# Reshaping a minibinder for 6-carboxy-5,6,7,8-tetrahydropterin synthase

Our target was 6-carboxy-5,6,7,8-tetrahydropterin synthase, a bacterial enzyme of queuosine biosynthesis. The site lay across a patch of its strands and the neighboring loops and helices, and we approached it with a 67-residue minibinder.

Target sequence: MYEVIITQPFVAAHRLKLYDGEWEPLHGHNWKVEVRLAGKDLDRIEVLIDFLEVKKELQAFLKEIDYTYLNENLKLEGRNPSAEVVAHWLFQNMKGKIQHPVARVTKVTVWETDDCAASYAEA

Starting binder: VKLEDLSFDDLQAFFAIIEALANRPKEEDKREYLQEKAVELFKKHIGGLDEEEAEELADEFVEEFFQ

Modelled complex:
Amino acid sequence: MYEVIITQPFVAAHRLKLYDGEWEPLHGHNWKVEVRLAGKDLDRIEVLIDFLEVKKELQAFLKEIDYTYLNENLKLEGRNPSAEVVAHWLFQNMKGKIQHPVARVTKVTVWETDDCAASYAEA
Amino acid sequence: VKLEDLSFDDLQAFFAIIEALANRPKEEDKREYLQEKAVELFKKHIGGLDEEEAEELADEFVEEFFQ
Repeated sequence: MYEVIITQPFVAAHRLKLYDGEWEPLHGHNWKVEVRLAGKDLDRIEVLIDFLEVKKELQAFLKEIDYTYLNENLKLEGRNPSAEVVAHWLFQNMKGKIQHPVARVTKVTVWETDDCAASYAEA
Repeated sequence: VKLEDLSFDDLQAFFAIIEALANRPKEEDKREYLQEKAVELFKKHIGGLDEEEAEELADEFVEEFFQ
């Protein structure tokens, strides 16, 4: 199984509604998104899928959340904008957009900070 | 458009976004870099803003940010 990995940053502000129903202070992050695609075969030039094609599609979806306050971003539909929610949203959009005969999206990881990330994956 | 015309919630979010960008490593000119990012931010959120208006608002914002 071959795997292709791409990463792209975005910047956004957010705050989470906590267990007591109170909001944490509003703050921003330099987020990093990692998308993994996998497949069993290479094409005639021995490529699984073109990095630039995947990157272009990811950038288009990130443009919808980049430079935004995630809590008021209509694309997230009022969900608590955790790294998990962002990862799931990006996974569903990338999965729906990438129509490739061999490669498919398997995992999206969203880094909130350099040392904290959440992922959504499907086999 | 002036900074005082923006809502308090918008200003809080804009400051948080710019503060995050300010923590990125290795800017050649931090002030100029943040001004360019503020232009991008304001054009995204404020409709009808031409380039000169966005640059003037960004200059005012960055002045406030560094105070």

Every structure and every effect on binding here was computed, a judgment drawn from a predicted interface with no measurement behind it.

At the start, the binder's first helix lay across the target's Val11, Ala12 and His27 through Asn30, while its second helix met Asp66, Tyr67 and Thr68. Each new design was built from, and compared with, the best one so far, which I'll call the working design. Changes always refer to binder residues.

## Ala16→Thr/Ile17→Thr

This design ranked worse. In the first helix, Ala16 had rested against the target's His27, and Ile17 against its Val11, Ala12, Tyr67 and Thr68. With threonines there, no reliable binding mode emerged. Polar, helix-unfriendly side chains may have suited this snug surface poorly.

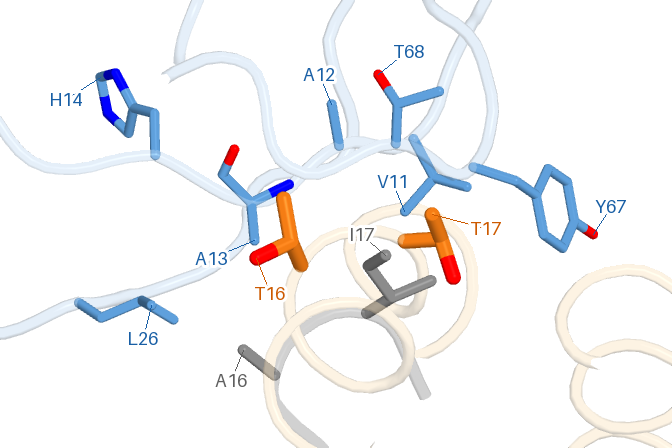
Ala16→Thr/Ile17→Thr overlaid on the earlier pose near target Val11, Ala12 and Tyr67, with old side chains gray, new ones orange and target residues blue. Here and below, any dashes link polar atoms that lie close in one sampled model; the description keeps to bonds found in a majority of the models.

## Ala20→Lys/Leu21→His/Lys37→Pro

These changes were predicted to be deleterious. Ala20 had sat against the target's Gly28 and His29, Leu21 had covered its Val11 and Tyr67, and Lys37 had only grazed that tyrosine. The binder lost any dependable placement, perhaps through added polarity at the interface or a proline in its second helix.

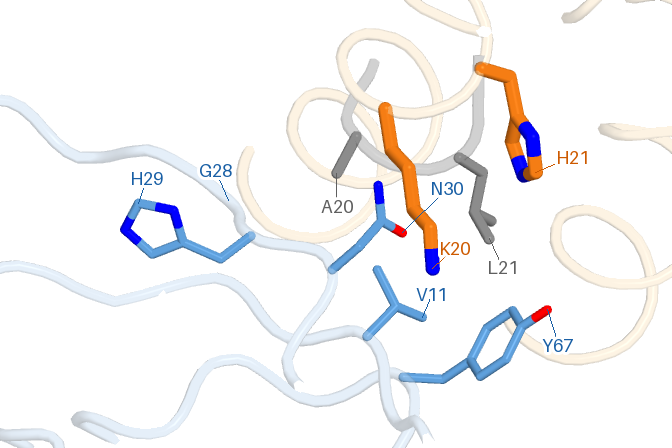
Ala20→Lys/Leu21→His overlaid on the earlier pose near target Val11, Gly28, His29 and Tyr67.

## Ile17→Tyr/Ala20→Leu

The pair underperformed in silico. Both side chains grew where the first helix already lay close to the target's strands, around Ala12 and Gly28. The complex became uncertain, possibly through crowding.

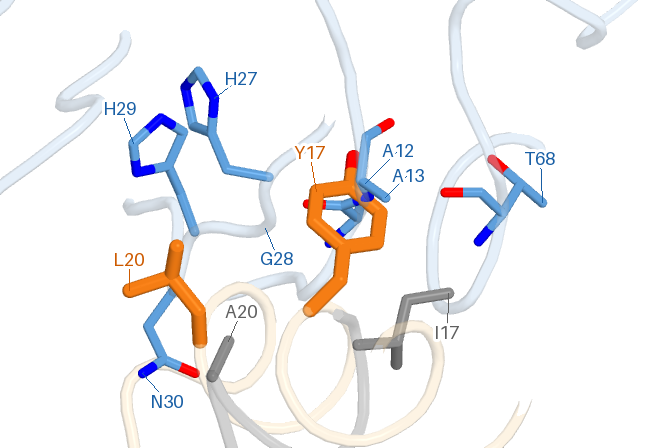
Ile17→Tyr/Ala20→Leu overlaid on the earlier pose near target Ala12, Gly28 and Thr68.

## Ala16→Val/Leu41→Ile

This one ranked lower too, with no trustworthy pose. Ala16 had touched the target's His27, and Leu41 its Tyr67. Both replacements stayed hydrophobic but branched next to the backbone, which could have disturbed the helices or their fit.

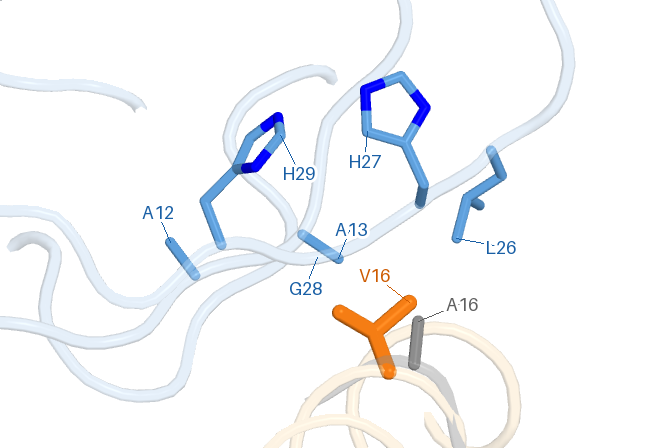
Ala16→Val overlaid on the earlier pose near target Leu26, His27 and Gly28.

## His45→Asn

Asparagine ranked better and gave us a new working design. Like the histidine, it hydrogen-bonded to the backbone of the target's Tyr67, although it gave up the packing against Thr68. Elsewhere, the binder's Ile17 reached target Ala13, and its Lys44 slipped off Tyr67. A smaller polar group may have made the same bond more comfortably.

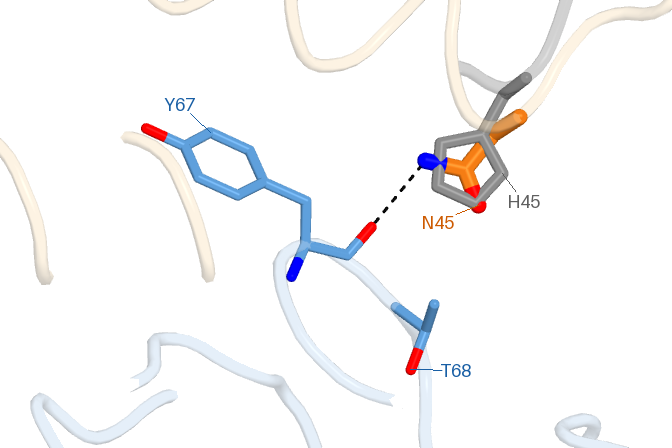
His45→Asn beside target Tyr67 and Thr68.

## Asp10→Arg/Lys44→Ile

Together, these ranked worse. Arg10 removed a like-charge pairing with the target's Glu72, and the binder's Asp9 gained a salt bridge to target Arg15. Ile44, however, traded the lysine's hydrogen bonds to the backbone of target Lys63 and Asp66 for packing on Tyr67. That loss plausibly outweighed the improved charge balance.

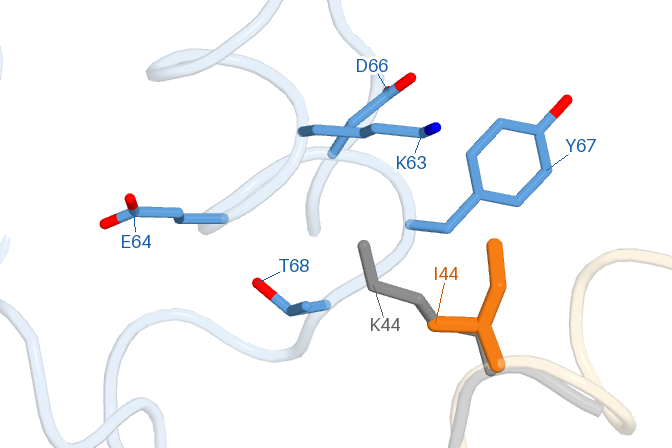
Lys44→Ile beside target Lys63, Asp66 and Tyr67.

## Ala20→Val/Leu21→Phe

This design outperformed the working design in silico and replaced it. Val20 kept the contacts with the target's Gly28 and His29 and added packing on Val11 and Asn30, though the backbone hydrogen bond to Asn30 disappeared. Phe21 covered target Val11 and Tyr67, as leucine had, while the binder's Ile17 let go of Val11 and Ala12. The larger pair probably filled this hydrophobic patch better, but we could not divide the credit.

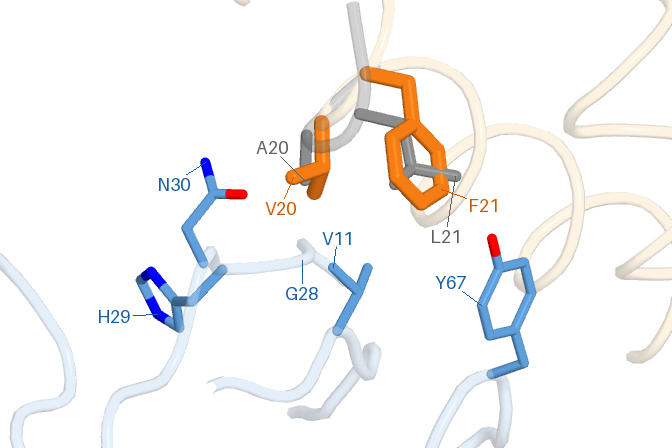
Ala20→Val/Leu21→Phe against target Val11, Gly28, His29 and Tyr67.

## Gln12→Ala/Arg24→Lys/Lys44→Glu

The ranking fell sharply, and no credible pose remained. Gln12 had merely brushed the target's Leu26, but Arg24 had hydrogen-bonded to its Asn30 and Lys44 to its Lys63 backbone. Glutamate could not donate that last bond, and it would have brought negative charge near target Asp66.

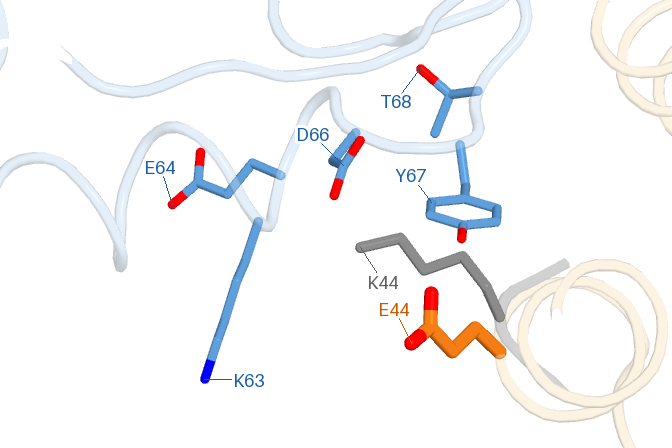
Lys44→Glu overlaid on the earlier pose near target Lys63, Glu64 and Asp66.

## Lys44→Ile

On its own, this change ranked far worse, leaving the binder without a reliable placement. Lysine had both packed on the target's Tyr67 and bonded to its Lys63 backbone. Isoleucine offered only hydrocarbon, so the long reach and polar tip seemed to matter.

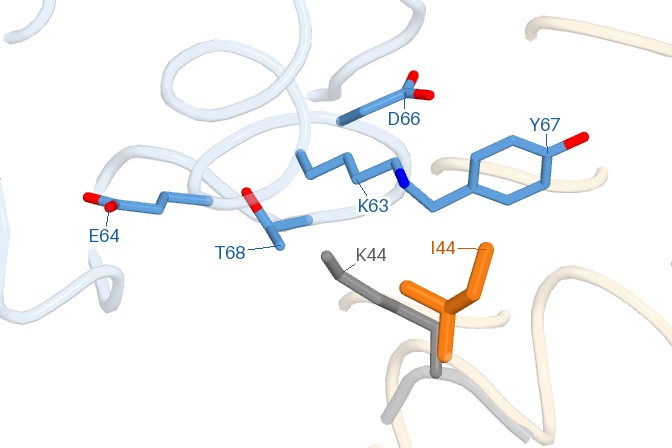
Lys44→Ile overlaid on the earlier pose near target Lys63, Asp66 and Tyr67.

## Asn45→Leu

Leucine was predicted to be strongly deleterious, and the pose became uncertain. Although similar in size to asparagine, its side chain could not hydrogen-bond to the backbone of the target's Tyr67. Histidine and asparagine had both done so, suggesting that this bond was an anchor.

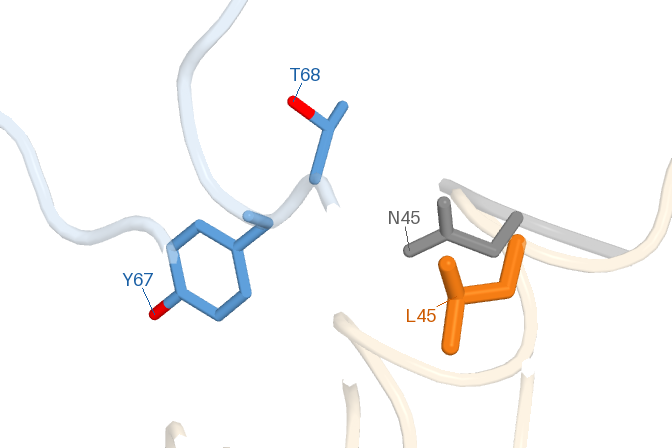
Asn45→Leu overlaid on the earlier pose near target Tyr67 and Thr68.

## Phe21→Met/Leu41→Asn

This design ranked much lower, with no convincing complex. Phe21 and Leu41 had met the target's Tyr67 from different helices, with Phe21 also covering Val11. Swapping in a flexible chain and a polar amide likely loosened that hydrophobic cluster.

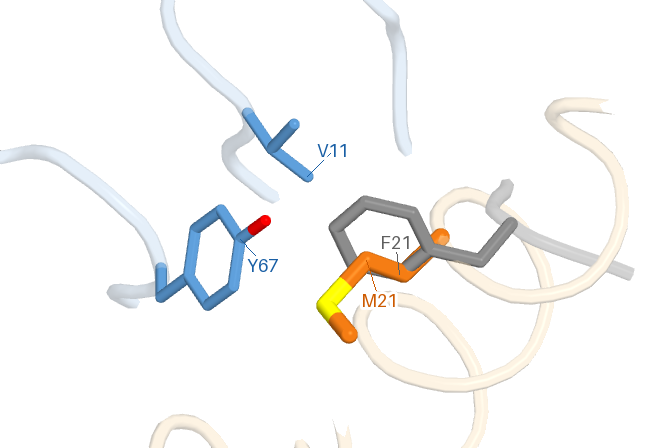
Phe21→Met beside target Val11 and Tyr67.

## Val20→Ile/Lys37→Tyr/Lys44→Trp

The trio underperformed badly in silico, and again we had no dependable pose. Ile20 added bulk against the target's strands, while aromatic rings replaced both lysines near its Tyr67. Crowding was a possibility, as was losing the bond from Lys44 to the target's Lys63 backbone.

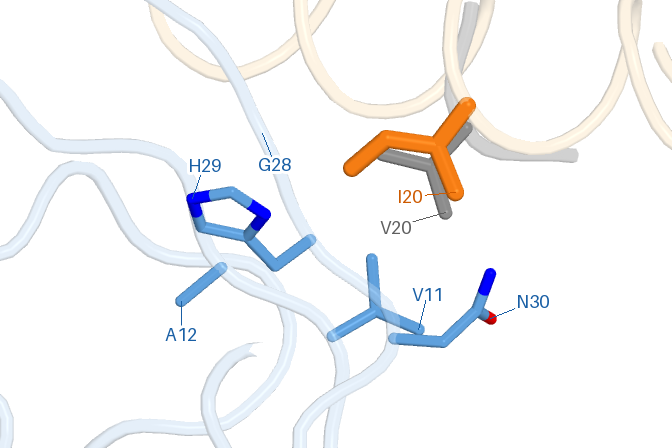
Val20→Ile overlaid on the earlier pose near target Val11, Gly28, His29 and Asn30.

## Asp10→Arg/Glu40→Arg

These changes were predicted to be beneficial, and we carried both forward. Glu40 had hydrogen-bonded to the target's Tyr67; Arg40 instead formed a salt bridge with its Asp66 and still packed on the tyrosine. Arg10 only brushed target Glu72 but removed the like-charge pairing there. The binder's Asp9 gained a salt bridge to target Arg15, and its Ala13 and Ile17 picked up target Leu26 and Ala12, respectively. Better charge matching was the likely explanation.

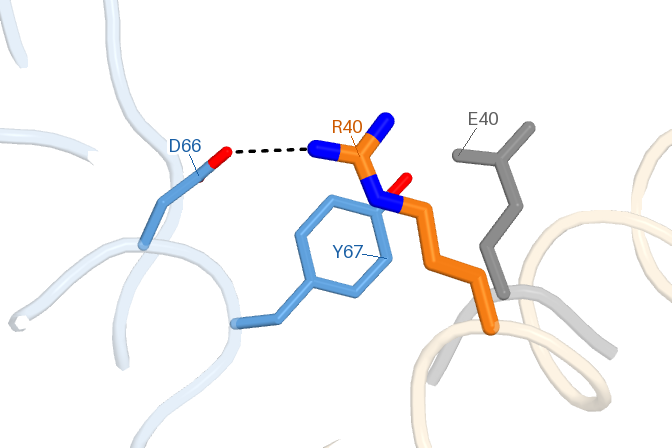
Glu40→Arg beside target Asp66 and Tyr67.

## Arg24→Leu/Lys44→Leu

The two leucines ranked worse. Leu24 hardly reached the target's Asn30, to which arginine had hydrogen-bonded. Leu44 packed on target Tyr67 but could not bond to the Lys63 backbone. Hydrophobic contact apparently did not make up for the missing polar links.

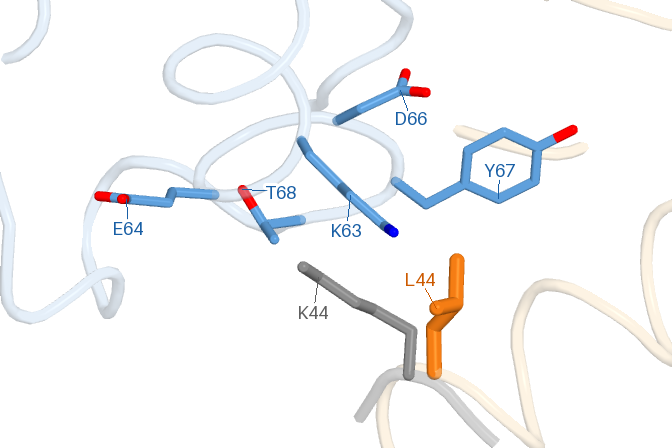
Lys44→Leu beside target Lys63 and Tyr67.

## Phe21→Ser/Leu41→Glu

This pair ranked far lower, and the binder had no credible placement. Serine removed the ring covering the target's Val11 and Tyr67, while glutamate put a charge where leucine had met that tyrosine. The patch presumably needed its nonpolar cover.

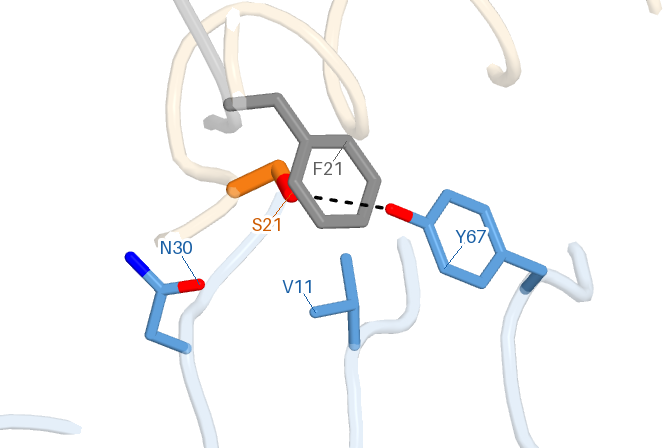
Phe21→Ser beside target Val11, Asn30 and Tyr67.

## Phe21→Tyr/Arg24→Ile

The design underperformed in silico. Tyr21 kept the packing on the target's Val11 and Tyr67 and even added a hydrogen bond to Tyr67, while the binder's Ile17 regained Val11. But Ile24 lost arginine's bond to target Asn30. That may have been the cost, though the tyrosine was never tested alone.

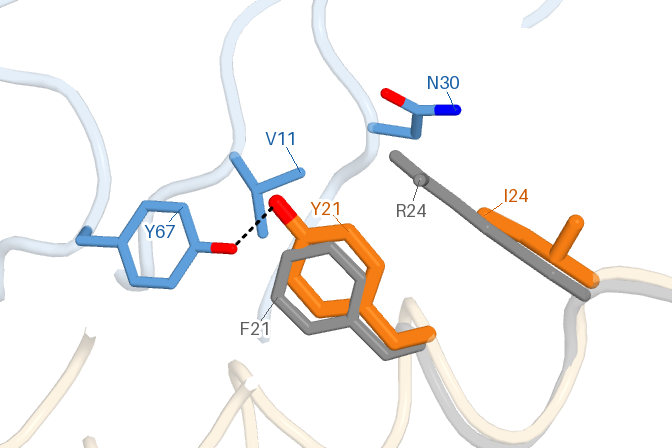
Phe21→Tyr/Arg24→Ile beside target Val11, Asn30 and Tyr67.

## Asp9→Glu/Pro25→Ala/Leu41→Met

This combination ranked higher and became the working design. The longer Glu9 kept the salt bridge to the target's Arg15 and also packed on and hydrogen-bonded to its Tyr69, while remaining near the like-charged Glu72. Position 25, in a loop, made no steady target contact before or after, and Met41 only grazed target Tyr67. The binder's Lys37 now packed on that tyrosine as Ile17 left it, and Arg10 formed a salt bridge with target Glu72. The added contacts may explain the gain, but no single change was isolated.

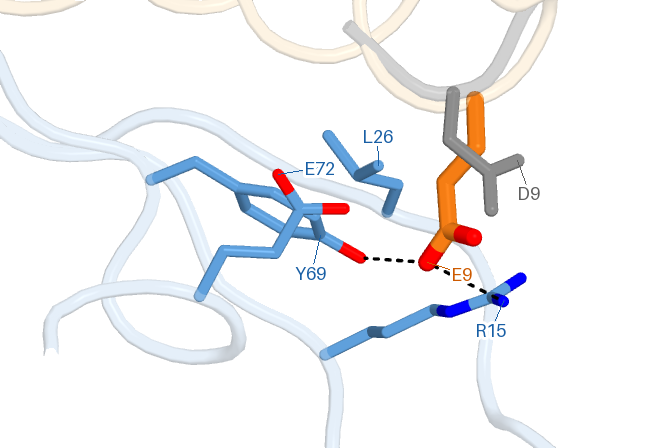
Asp9→Glu beside target Arg15, Tyr69 and Glu72.

## The final design

That design was the best overall, ranking far better than the start, with a confidently predicted interface. It carried Asp9→Glu/Asp10→Arg/Ala20→Val/Leu21→Phe/Pro25→Ala/Glu40→Arg/Leu41→Met/His45→Asn.

Final binder: VKLEDLSFERLQAFFAIIEVFANRAKEEDKREYLQEKAVRMFKKNIGGLDEEEAEELADEFVEEFFQ

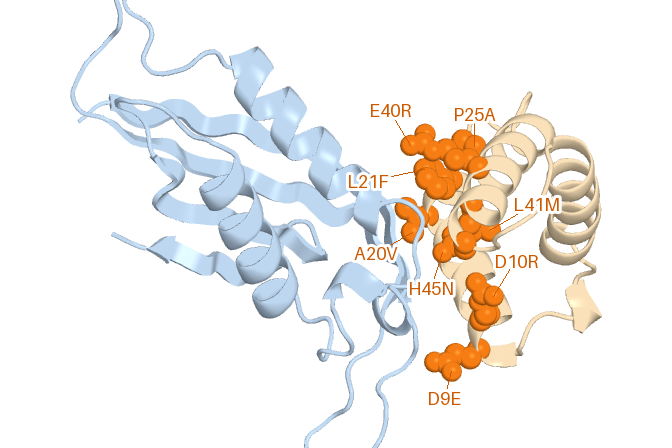
The whole final complex, with the target pale blue, the binder pale orange and side chains that differ from the start as orange spheres.

## What this target wants from a binder

The predictions favored a closely fitted nonpolar center. On the binder, that meant small alanines at 13 and 16, Ile17 against the target's Ala12 and Thr68, Val20 over its Val11, Gly28 and His29, and Phe21 across its Val11 and Tyr67. Position 41 fared best with leucine or methionine.

Around that center, they favored hydrogen-bond donors: binder Arg24 for the target's Asn30, and Lys44 and Asn45 for its backbone at Lys63 and Tyr67, with Lys37 also meeting that tyrosine. They also favored complementary charges, with binder Glu9, Arg10 and Arg40 facing target Arg15, Glu72 and Asp66, respectively.

What the predictions disfavored most clearly was a hydrophobic replacement at binder position 44 or 45, where single changes sufficed to lose the pose. On the weaker evidence of combined changes, they also argued against replacing Arg24, enlarging positions 16 and 17, going beyond valine in size at 20, and putting small polar or charged groups into the nonpolar center.